User: The target is a bacterial Sel1 repeat family protein.

Target sequence: MSSPEQSGPSTKQWLEALSLADNGDWTEAHELVQAGNDPAAFWIHANLHREEGDHGNAGYWYQRAGQDPREGDLREERDEIRKSLQD

Starting nanobody, numbered sequentially along the chain: EVQLQASGGGLVQAGGSLRLSCAASRSLSDLLWFGWYRQAPGKQRELVASIDDDDRIYYPDSVKGRFAISRDNAENTVYLQMNSLKPEDTAVYYCNTLDRSHRSFWGQGTQVTVSS

The two are predicted to dock like this:
């Protein structure tokens, strides 16, 4: 039995957040992942804070996601996250 | 509001050790996370150690096994023990914390210089 917060419907929500971020809809993307409680939500949250230059919050969310902090292209990172959700 | 005071930097020979301190103006139990960052001239600021309120710790591969982060709740201080220092560890080191509202606070930098 899957948890409501960890089920496949969450995958759809995280993919939507990534699309919002790619379109420059930062606030909407952030709102979508802000209450999330799984590694993918944390990873997207870190990416969003890195985009805005809040390196402290980015570091916090990377650690919760179990991911090494990224320093490269933001969209390439979002593609990496997208792949993790499909595998 | 959180004020952070970083100290303990200095000049040290390669292979030597230093301990950095980051004293917080508030109880560490009020804070979610601490990170130590460093920045060398011409380079991006790099996270080198962090500890969260569940005592989960992170180190990047470049310092893993050589650096150790710890905290002392009684002294409201977070430490970075740096061992086996290399010239490439030369940088200004900064501490960072988050309060429970995810507001980010930075200490002033402390210079670490490792001579060969």
């Amino acid at each position: 039995m899957s948890s409501p917060e960890q089920s496949g419907p969450s995958t759809k929500q995280w993919l939507e957040a990534l699309s919002l971020a790619d379109n420059g809809d930062w606030t909407e993307a952030h709102e979508l992942v802000q209450a999330g409680n799984d590694p993918a939500a944390f990873w997207i949250h870190a990416n969003l804070h890195r985009e805005e230059g809040d390196h402290g919050n980015a570091g916090y969310w990377y650690q919760r996601a179990g991911q090494d902090p990224r320093e490269g292209d933001l969209r390439e990172e979002r593609d990496e996250i997208r792949k993790s959700l499909q595998d | 509001e959180v004020q952070l005071q970083a100290s303990g930097g200095g000049l040290v020979q390669a292979g030597g050790s230093l301990r950095l301190s980051c004293a917080a103006s508030r109880s560490l139990s009020d804070l979610l996370w601490f990170g130590w960052y460093r920045q060398a001239p011409g380079k991006q600021r790099e996270l080198v150690a962090s500890i969260d309120d569940d005592d989960r710790i992170y180190y990047p591969d470049s310092v893993k096994g050589r650096f150790a982060i710890s905290r002392d709740n009684a002294e409201n201080t977070v430490y970075l023990q740096m061992n086996s220092l290399k010239p490439e560890d030369t940088a200004v080191y900064y501490c960072n914390t988050l309060d429970r509202s995810h507001r980010s606070f930075w200490g002033q930098g402390t210079q670490v210089t490792v001579s060969s």

Advisor: Every structure and binding outcome here is a computed prediction, with no measurement behind it.

User: For the first trial, classify the predicted effect of the binder edit D52S on binding as increased, decreased or unchanged.

Advisor: Essentially unchanged, by prediction. In CDR2, both the aspartate and the serine only graze the target's Q63, so the negative charge seems to contribute little. The starting nanobody remains the best design so far.

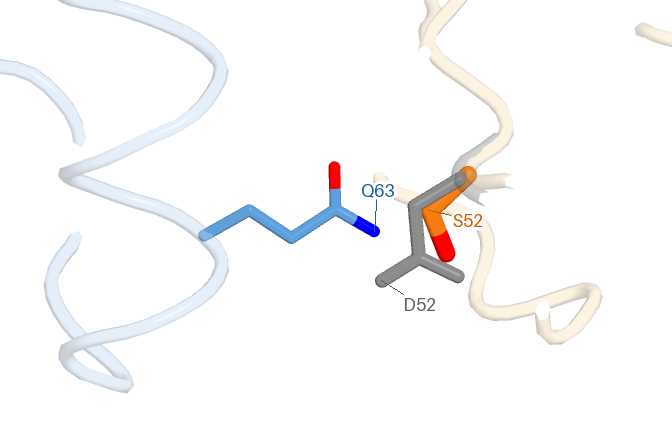
D52S beside target Q63, with the old side chain in gray, the new one in orange and target residues in blue. Each close-up shows one of several predicted models, with close polar atoms joined by dashes; only those that persist from model to model count as bonds in the text.

User: Can I order L98F without worrying about losing predicted binding?

Advisor: No, predicted binding drops sharply. L98, in CDR3, nestles against G56, N57 and Y60 on a target helix, whereas the phenylalanine variant cannot be placed reliably. Glycine lets a partner come very close to the helix, and a rigid ring may not fit that space. Leucine stays.

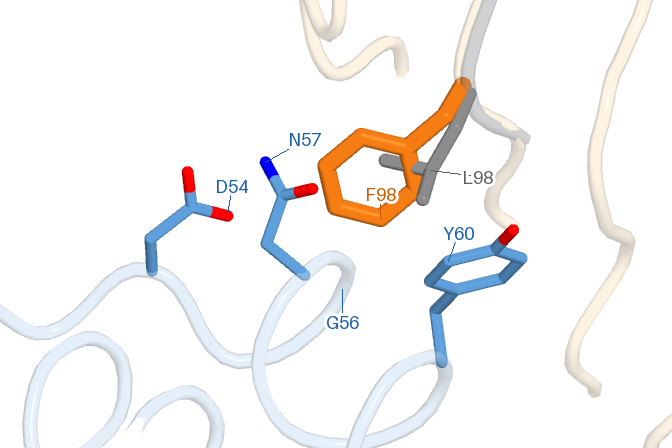
L98F laid onto the earlier design's pose, near target D54, G56, N57 and Y60.

User: Is L98M with S104I predicted to bind less well than the best design so far?

Advisor: Yes, much weaker binding is predicted. The variant has no dependable binding mode. Methionine changes the shape that meets the target's G56, N57 and Y60, while isoleucine puts a greasy branch where CDR3's S104 brushes target D54, G56 and N57. Either could be responsible, and neither is kept.

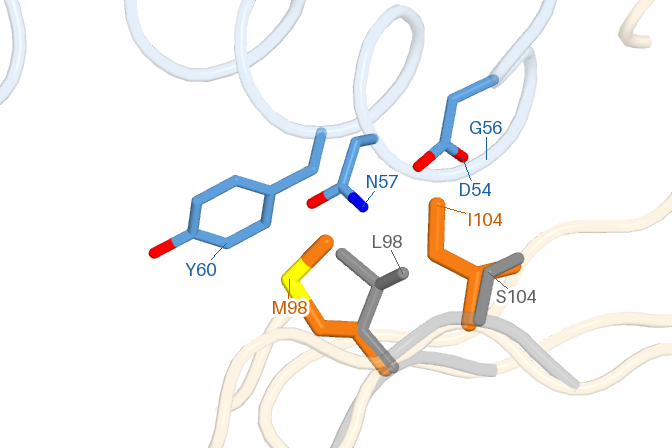
L98M and S104I laid onto the earlier design's pose, near target D54, G56, N57 and Y60.

User: Following H102E and S104D, how does the binder compare with the best design so far?

Advisor: It is predicted to bind worse. H102, in CDR3, hydrogen-bonds to the target's N57 through backbone and side chain, and rests against its Y60 and W61. The variant's placement is uncertain. Losing the ring may hurt, as may bringing acids near target D54, but the edits cannot be separated. Both are dropped.

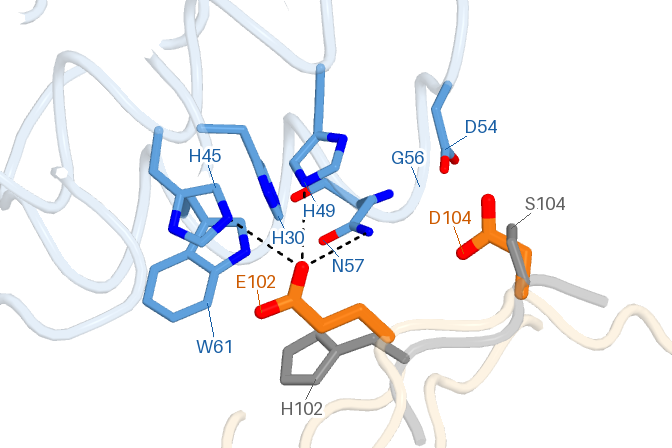
H102E and S104D, with target residues including D54, N57 and W61.

User: How would you classify the effect of R100F on predicted binding?

Advisor: Increased, in the prediction. Neither residue at this CDR3 position makes lasting contact with the target. Elsewhere, the binder's Y58 gains a hydrogen bond to target D68, and the binder's R56 no longer sits near the similarly positive target R64. The benefit seems indirect, and the contacts do not show how it arises. R100F joins the best design so far.

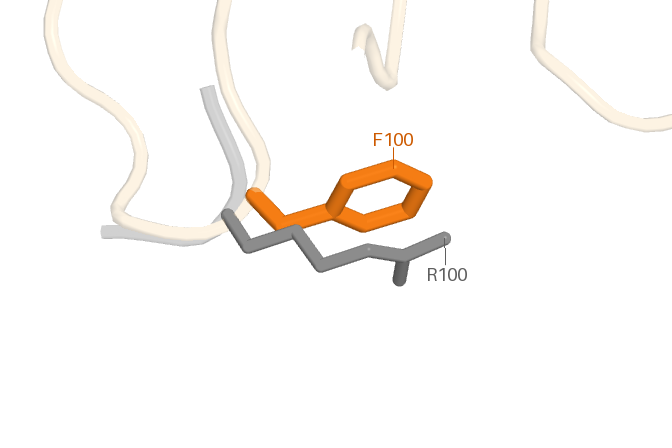
R100F, with no target residue close enough to be drawn.

User: Can I order N96V without risking predicted binding?

Advisor: Yes, predicted binding improves greatly. At the base of CDR3, valine skims the target's G56 just as asparagine does. The gains lie nearby: framework residues R45 and W106 now lean on target H55, and the binder's S104 hydrogen-bonds to target D54. Valine favors strand structure and may steady the foot of the loop, seating these residues better. N96V is carried forward.

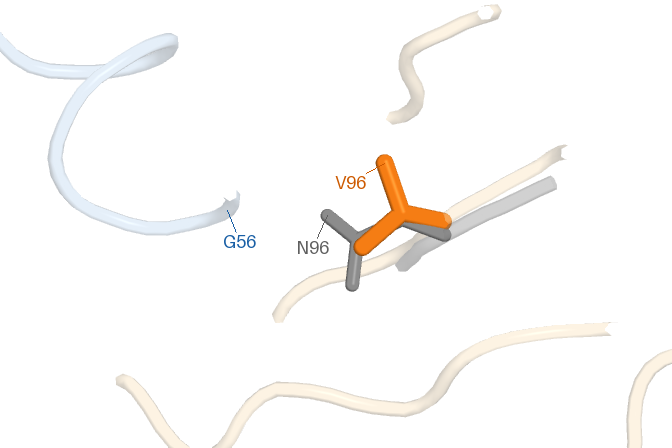
N96V beside target G56.

User: Is L32Y with H102M expected to bind less well than the best design so far?

Advisor: Yes, far weaker binding is expected. L32, in CDR1, and H102 both lie against the target's Y60, and the variant finds no convincing position. Tyrosine adds bulk, while methionine lacks histidine's ring and its side-chain bond to target N57. The blame cannot be divided, and both edits are discarded.

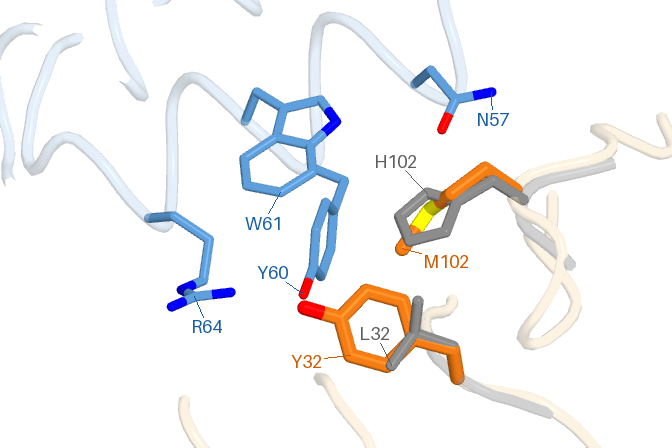
L32Y and H102M laid onto the earlier design's pose, near target N57, Y60, W61 and R64.

User: After S50Y and S104T, how does modelled binding compare?

Advisor: It is predicted to be much worse. The binder's S50, in CDR2, hydrogen-bonds to target Q63, and its S104 to target D54. With both replaced, the complex cannot be modelled with confidence. Each new residue keeps a hydroxyl but needs more room, tyrosine especially. Both serines stay.

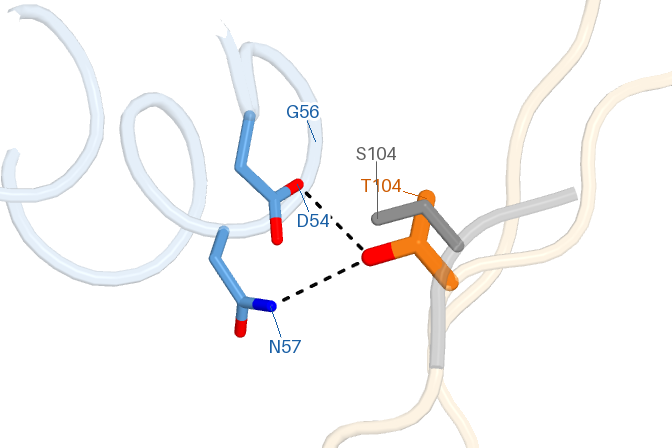
S104T near target D54, G56 and N57.

User: Classify the effect of S50Y alone.

Advisor: Predicted binding is greatly decreased. Tyrosine presses against the target's Q63 instead of hydrogen-bonding to it. The binder's D52 picks up a bond to Q63, but its R56 loses a backbone bond there, and its Y58 loses both its Q63 contact and its bond to target D68. The ring seems to disturb much of CDR2, so this edit is damaging even without S104T. It is not kept.

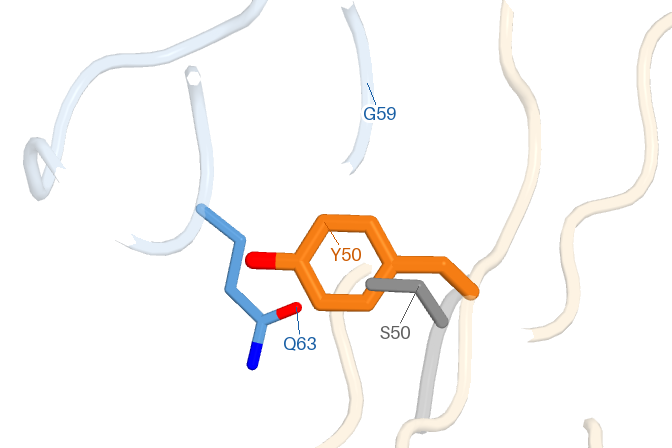
S50Y near target G59 and Q63.

User: With R100F and N96V in place, can I order L98F without losing predicted binding?

Advisor: No, a steep drop is predicted again. Leucine's fit against target G56, N57 and Y60 gives way to an unresolved binding mode. The improvements elsewhere apparently make no room for a ring, so L98 remains.

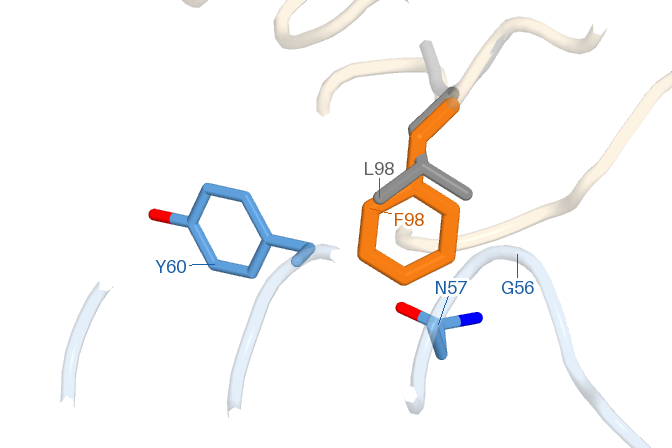
L98F laid onto the earlier design's pose, near target G56, N57 and Y60.

User: Is weaker binding predicted for W33S than for the best design so far?

Advisor: Yes, far weaker binding is predicted. W33, in CDR1, covers the target's G56, G59 and Y60 and hydrogen-bonds to its Q63. The glycines leave a flat stretch of helix that suits a broad ring. Serine cannot cover it, which probably explains why the variant has no reliable placement. Tryptophan stays.

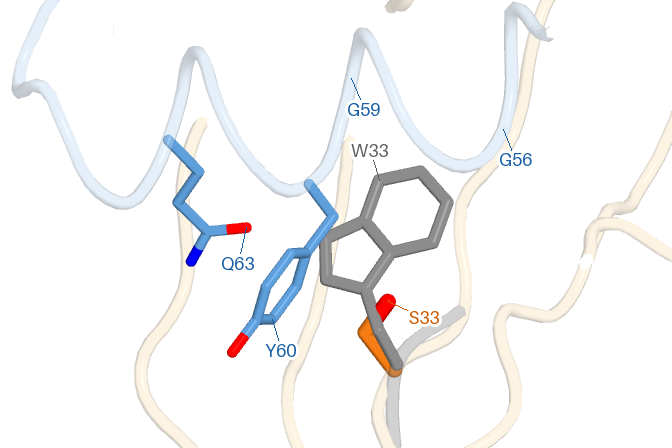
W33S laid onto the earlier design's pose, near target G56, G59, Y60 and Q63.

User: Following R56S and I57H, how does the binder compare with the best design so far?

Advisor: It is predicted to bind better. In CDR2, serine keeps arginine's backbone hydrogen bond to target Q63, and histidine only grazes Q63, as isoleucine does. A backbone bond can survive a new side chain, but these unchanged contacts do not explain the gain, and neither edit can be credited alone. Both are carried forward.

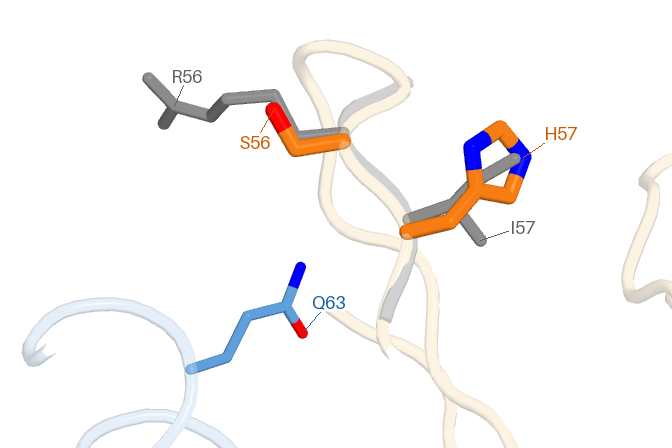
R56S and I57H beside target Q63.

User: Is computed binding increased, decreased or unchanged by D52Y?

Advisor: Strongly decreased, by prediction. Where aspartate hardly reaches target Q63, tyrosine lies against the target's Y60, Q63 and R64 and hydrogen-bonds to the backbone of Y60 and R64. Yet the binder's S56 loses its backbone bond to Q63. Since serine is tolerated at position 52, bulk is the likely problem, and added contacts do not make up for it. D52 stays.

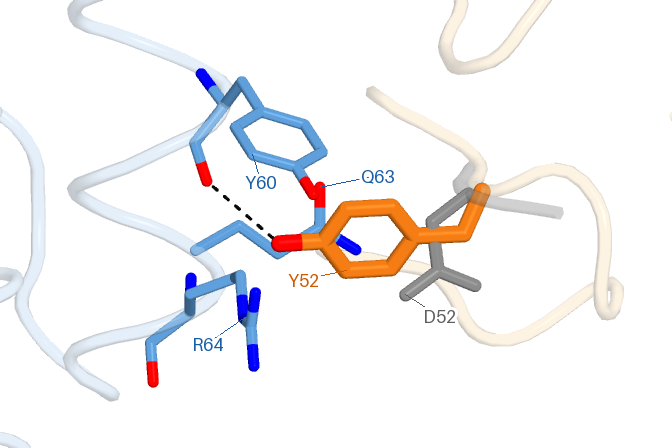
D52Y among target Y60, Q63 and R64.

User: Can I order L98Y with H102S and count on keeping predicted binding?

Advisor: No, binding is predicted to fall heavily. The variant settles into no trustworthy arrangement. Tyrosine puts a ring where leucine meets target G56, N57 and Y60, echoing L98F, while serine gives up histidine's cover of target Y60 and W61. Either or both may matter, and neither is kept.

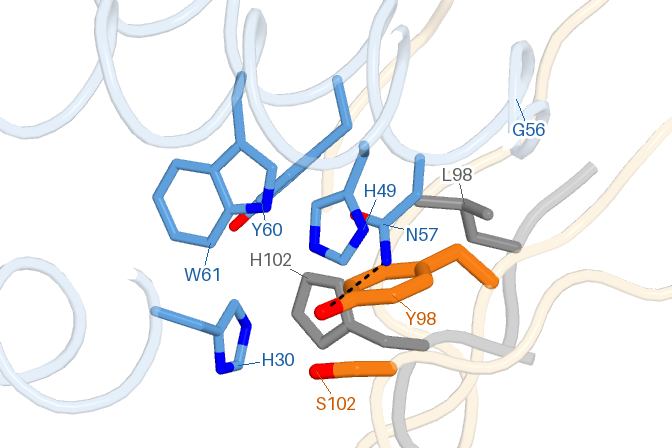
L98Y and H102S, with target residues including G56, N57, Y60 and W61.

User: Now that the binder carries R56S and I57H, is S50Y expected to weaken binding?

Advisor: Yes, a large loss is expected. Tyrosine again trades serine's hydrogen bond to target Q63 for simple contact. The binder's D52 bonds to Q63, but its S56 and Y58 lose their hold on that residue. Framework E46 also comes up against target E71, pairing negative charges. S50 is retained.

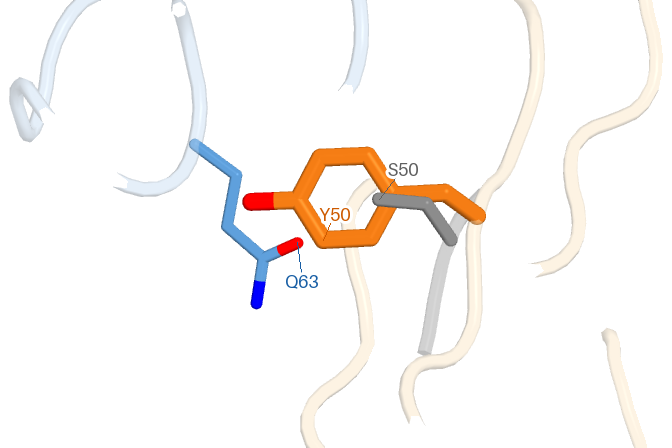
S50Y beside target Q63.

User: Following L32R, how does modelled binding compare with the best design so far?

Advisor: It is predicted to be far worse. Leucine rests on the target's Y60, whereas arginine hydrogen-bonds to the backbone of target G66, with the nanobody docked differently. A long, charged side chain seems a poor substitute for that compact hydrophobic contact. Leucine stays.

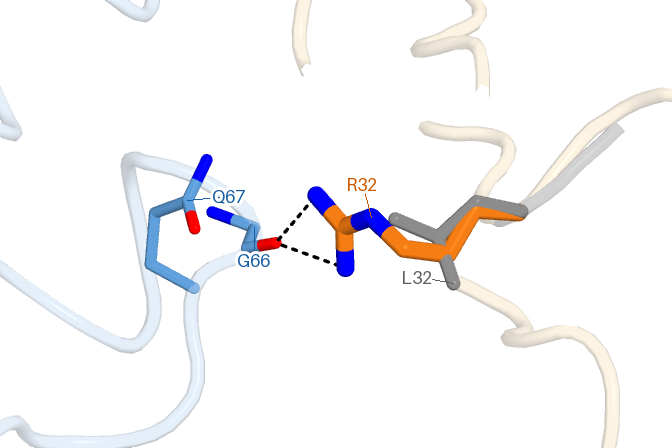
L32R near target G66 and Q67, with the old binder laid onto the new pose.

User: Classify the predicted effect of S50N on binding.

Advisor: Greatly decreased, in the prediction. Asparagine could in principle replace serine's hydrogen bond to target Q63, yet the variant cannot be positioned with confidence. Taken with S50Y, this suggests that the site needs a small side chain and that polarity alone is not enough. The edit is dropped.

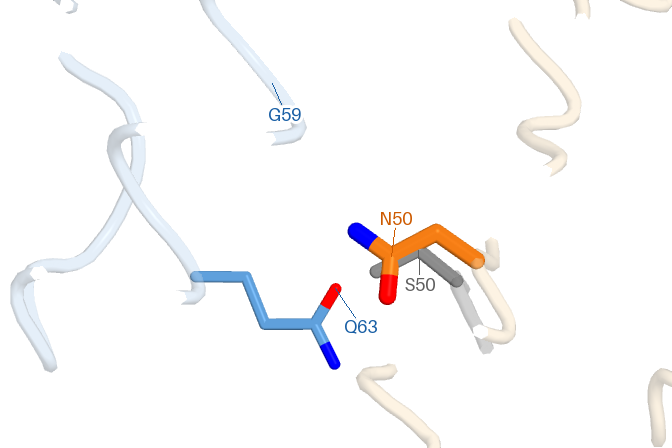
S50N near target G59 and Q63.

User: Can I order Y58P without worrying about predicted binding?

Advisor: No, predicted binding falls sharply. Y58, in CDR2, spans the target's Q63 and its loop residues D68 and P69, hydrogen-bonding to D68. Proline keeps only the Q63 contact and may distort the strand. Framework Q44 loses its hold on target E71, and the binder's D61 nears the equally negative target D68. New contacts from binder L47 to target G59 and binder D52 to target Q63 do not compensate. Tyrosine stays.

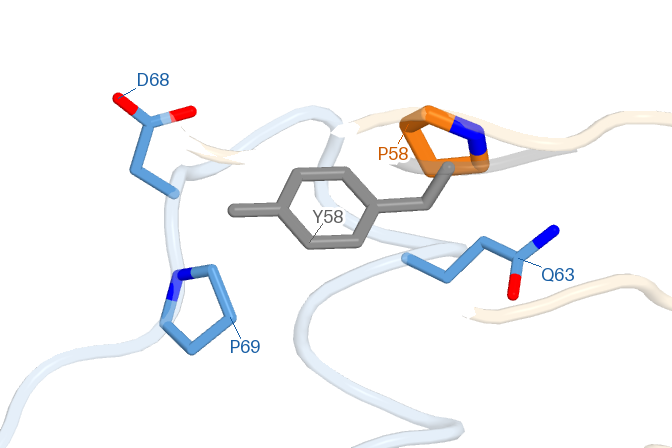
Y58P near target Q63, D68 and P69.

User: Which design is best overall, and what does this target want from a binder?

Advisor: The best carries R56S, I57H, N96V and R100F. It is predicted to bind far better than the start, with a confidently modelled interface.

Final sequence: EVQLQASGGGLVQAGGSLRLSCAASRSLSDLLWFGWYRQAPGKQRELVASIDDDDSHYYPDSVKGRFAISRDNAENTVYLQMNSLKPEDTAVYYCVTLDFSHRSFWGQGTQVTVSS

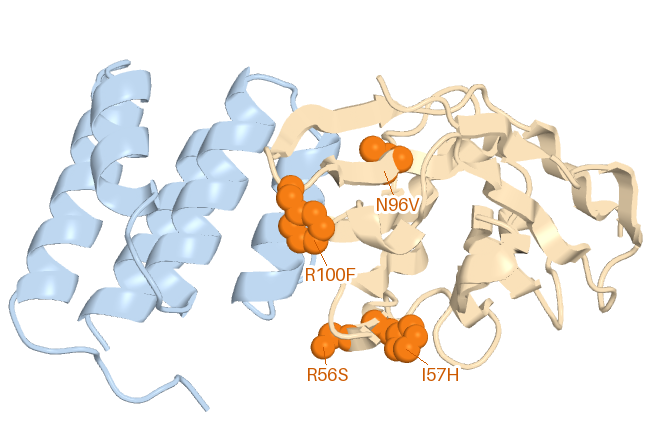
The whole final complex, with the target in pale blue, the binder in pale orange and the side chains that differ from the start as orange spheres.

The predictions favor close hydrophobic cover of the target helix around G56, G59 and Y60, supplied by the binder's broad W33 and its leucines at 32 and 98. The binder's H102 adds a ring against target Y60 and W61 and bonding to N57, though it is never changed alone.

Target Q63 is best met by hydrogen bonds from the binder's W33, a small S50 and the backbone at 56. The binder's Y58, Q44 and L47 hold the target loop from D68 to E71. On the other flank, its Y37, R45 and W106 surround target H55, and its S104 bonds to target D54.

The favored edits lie at or beyond the edge of the interface: valine at binder position 96, phenylalanine at 100, and serine with histidine at 56 and 57. The predictions argue against larger side chains at 50, bulky rings at 52 or 98, arginine at 32, and giving up the aromatic rings at 33 or 58.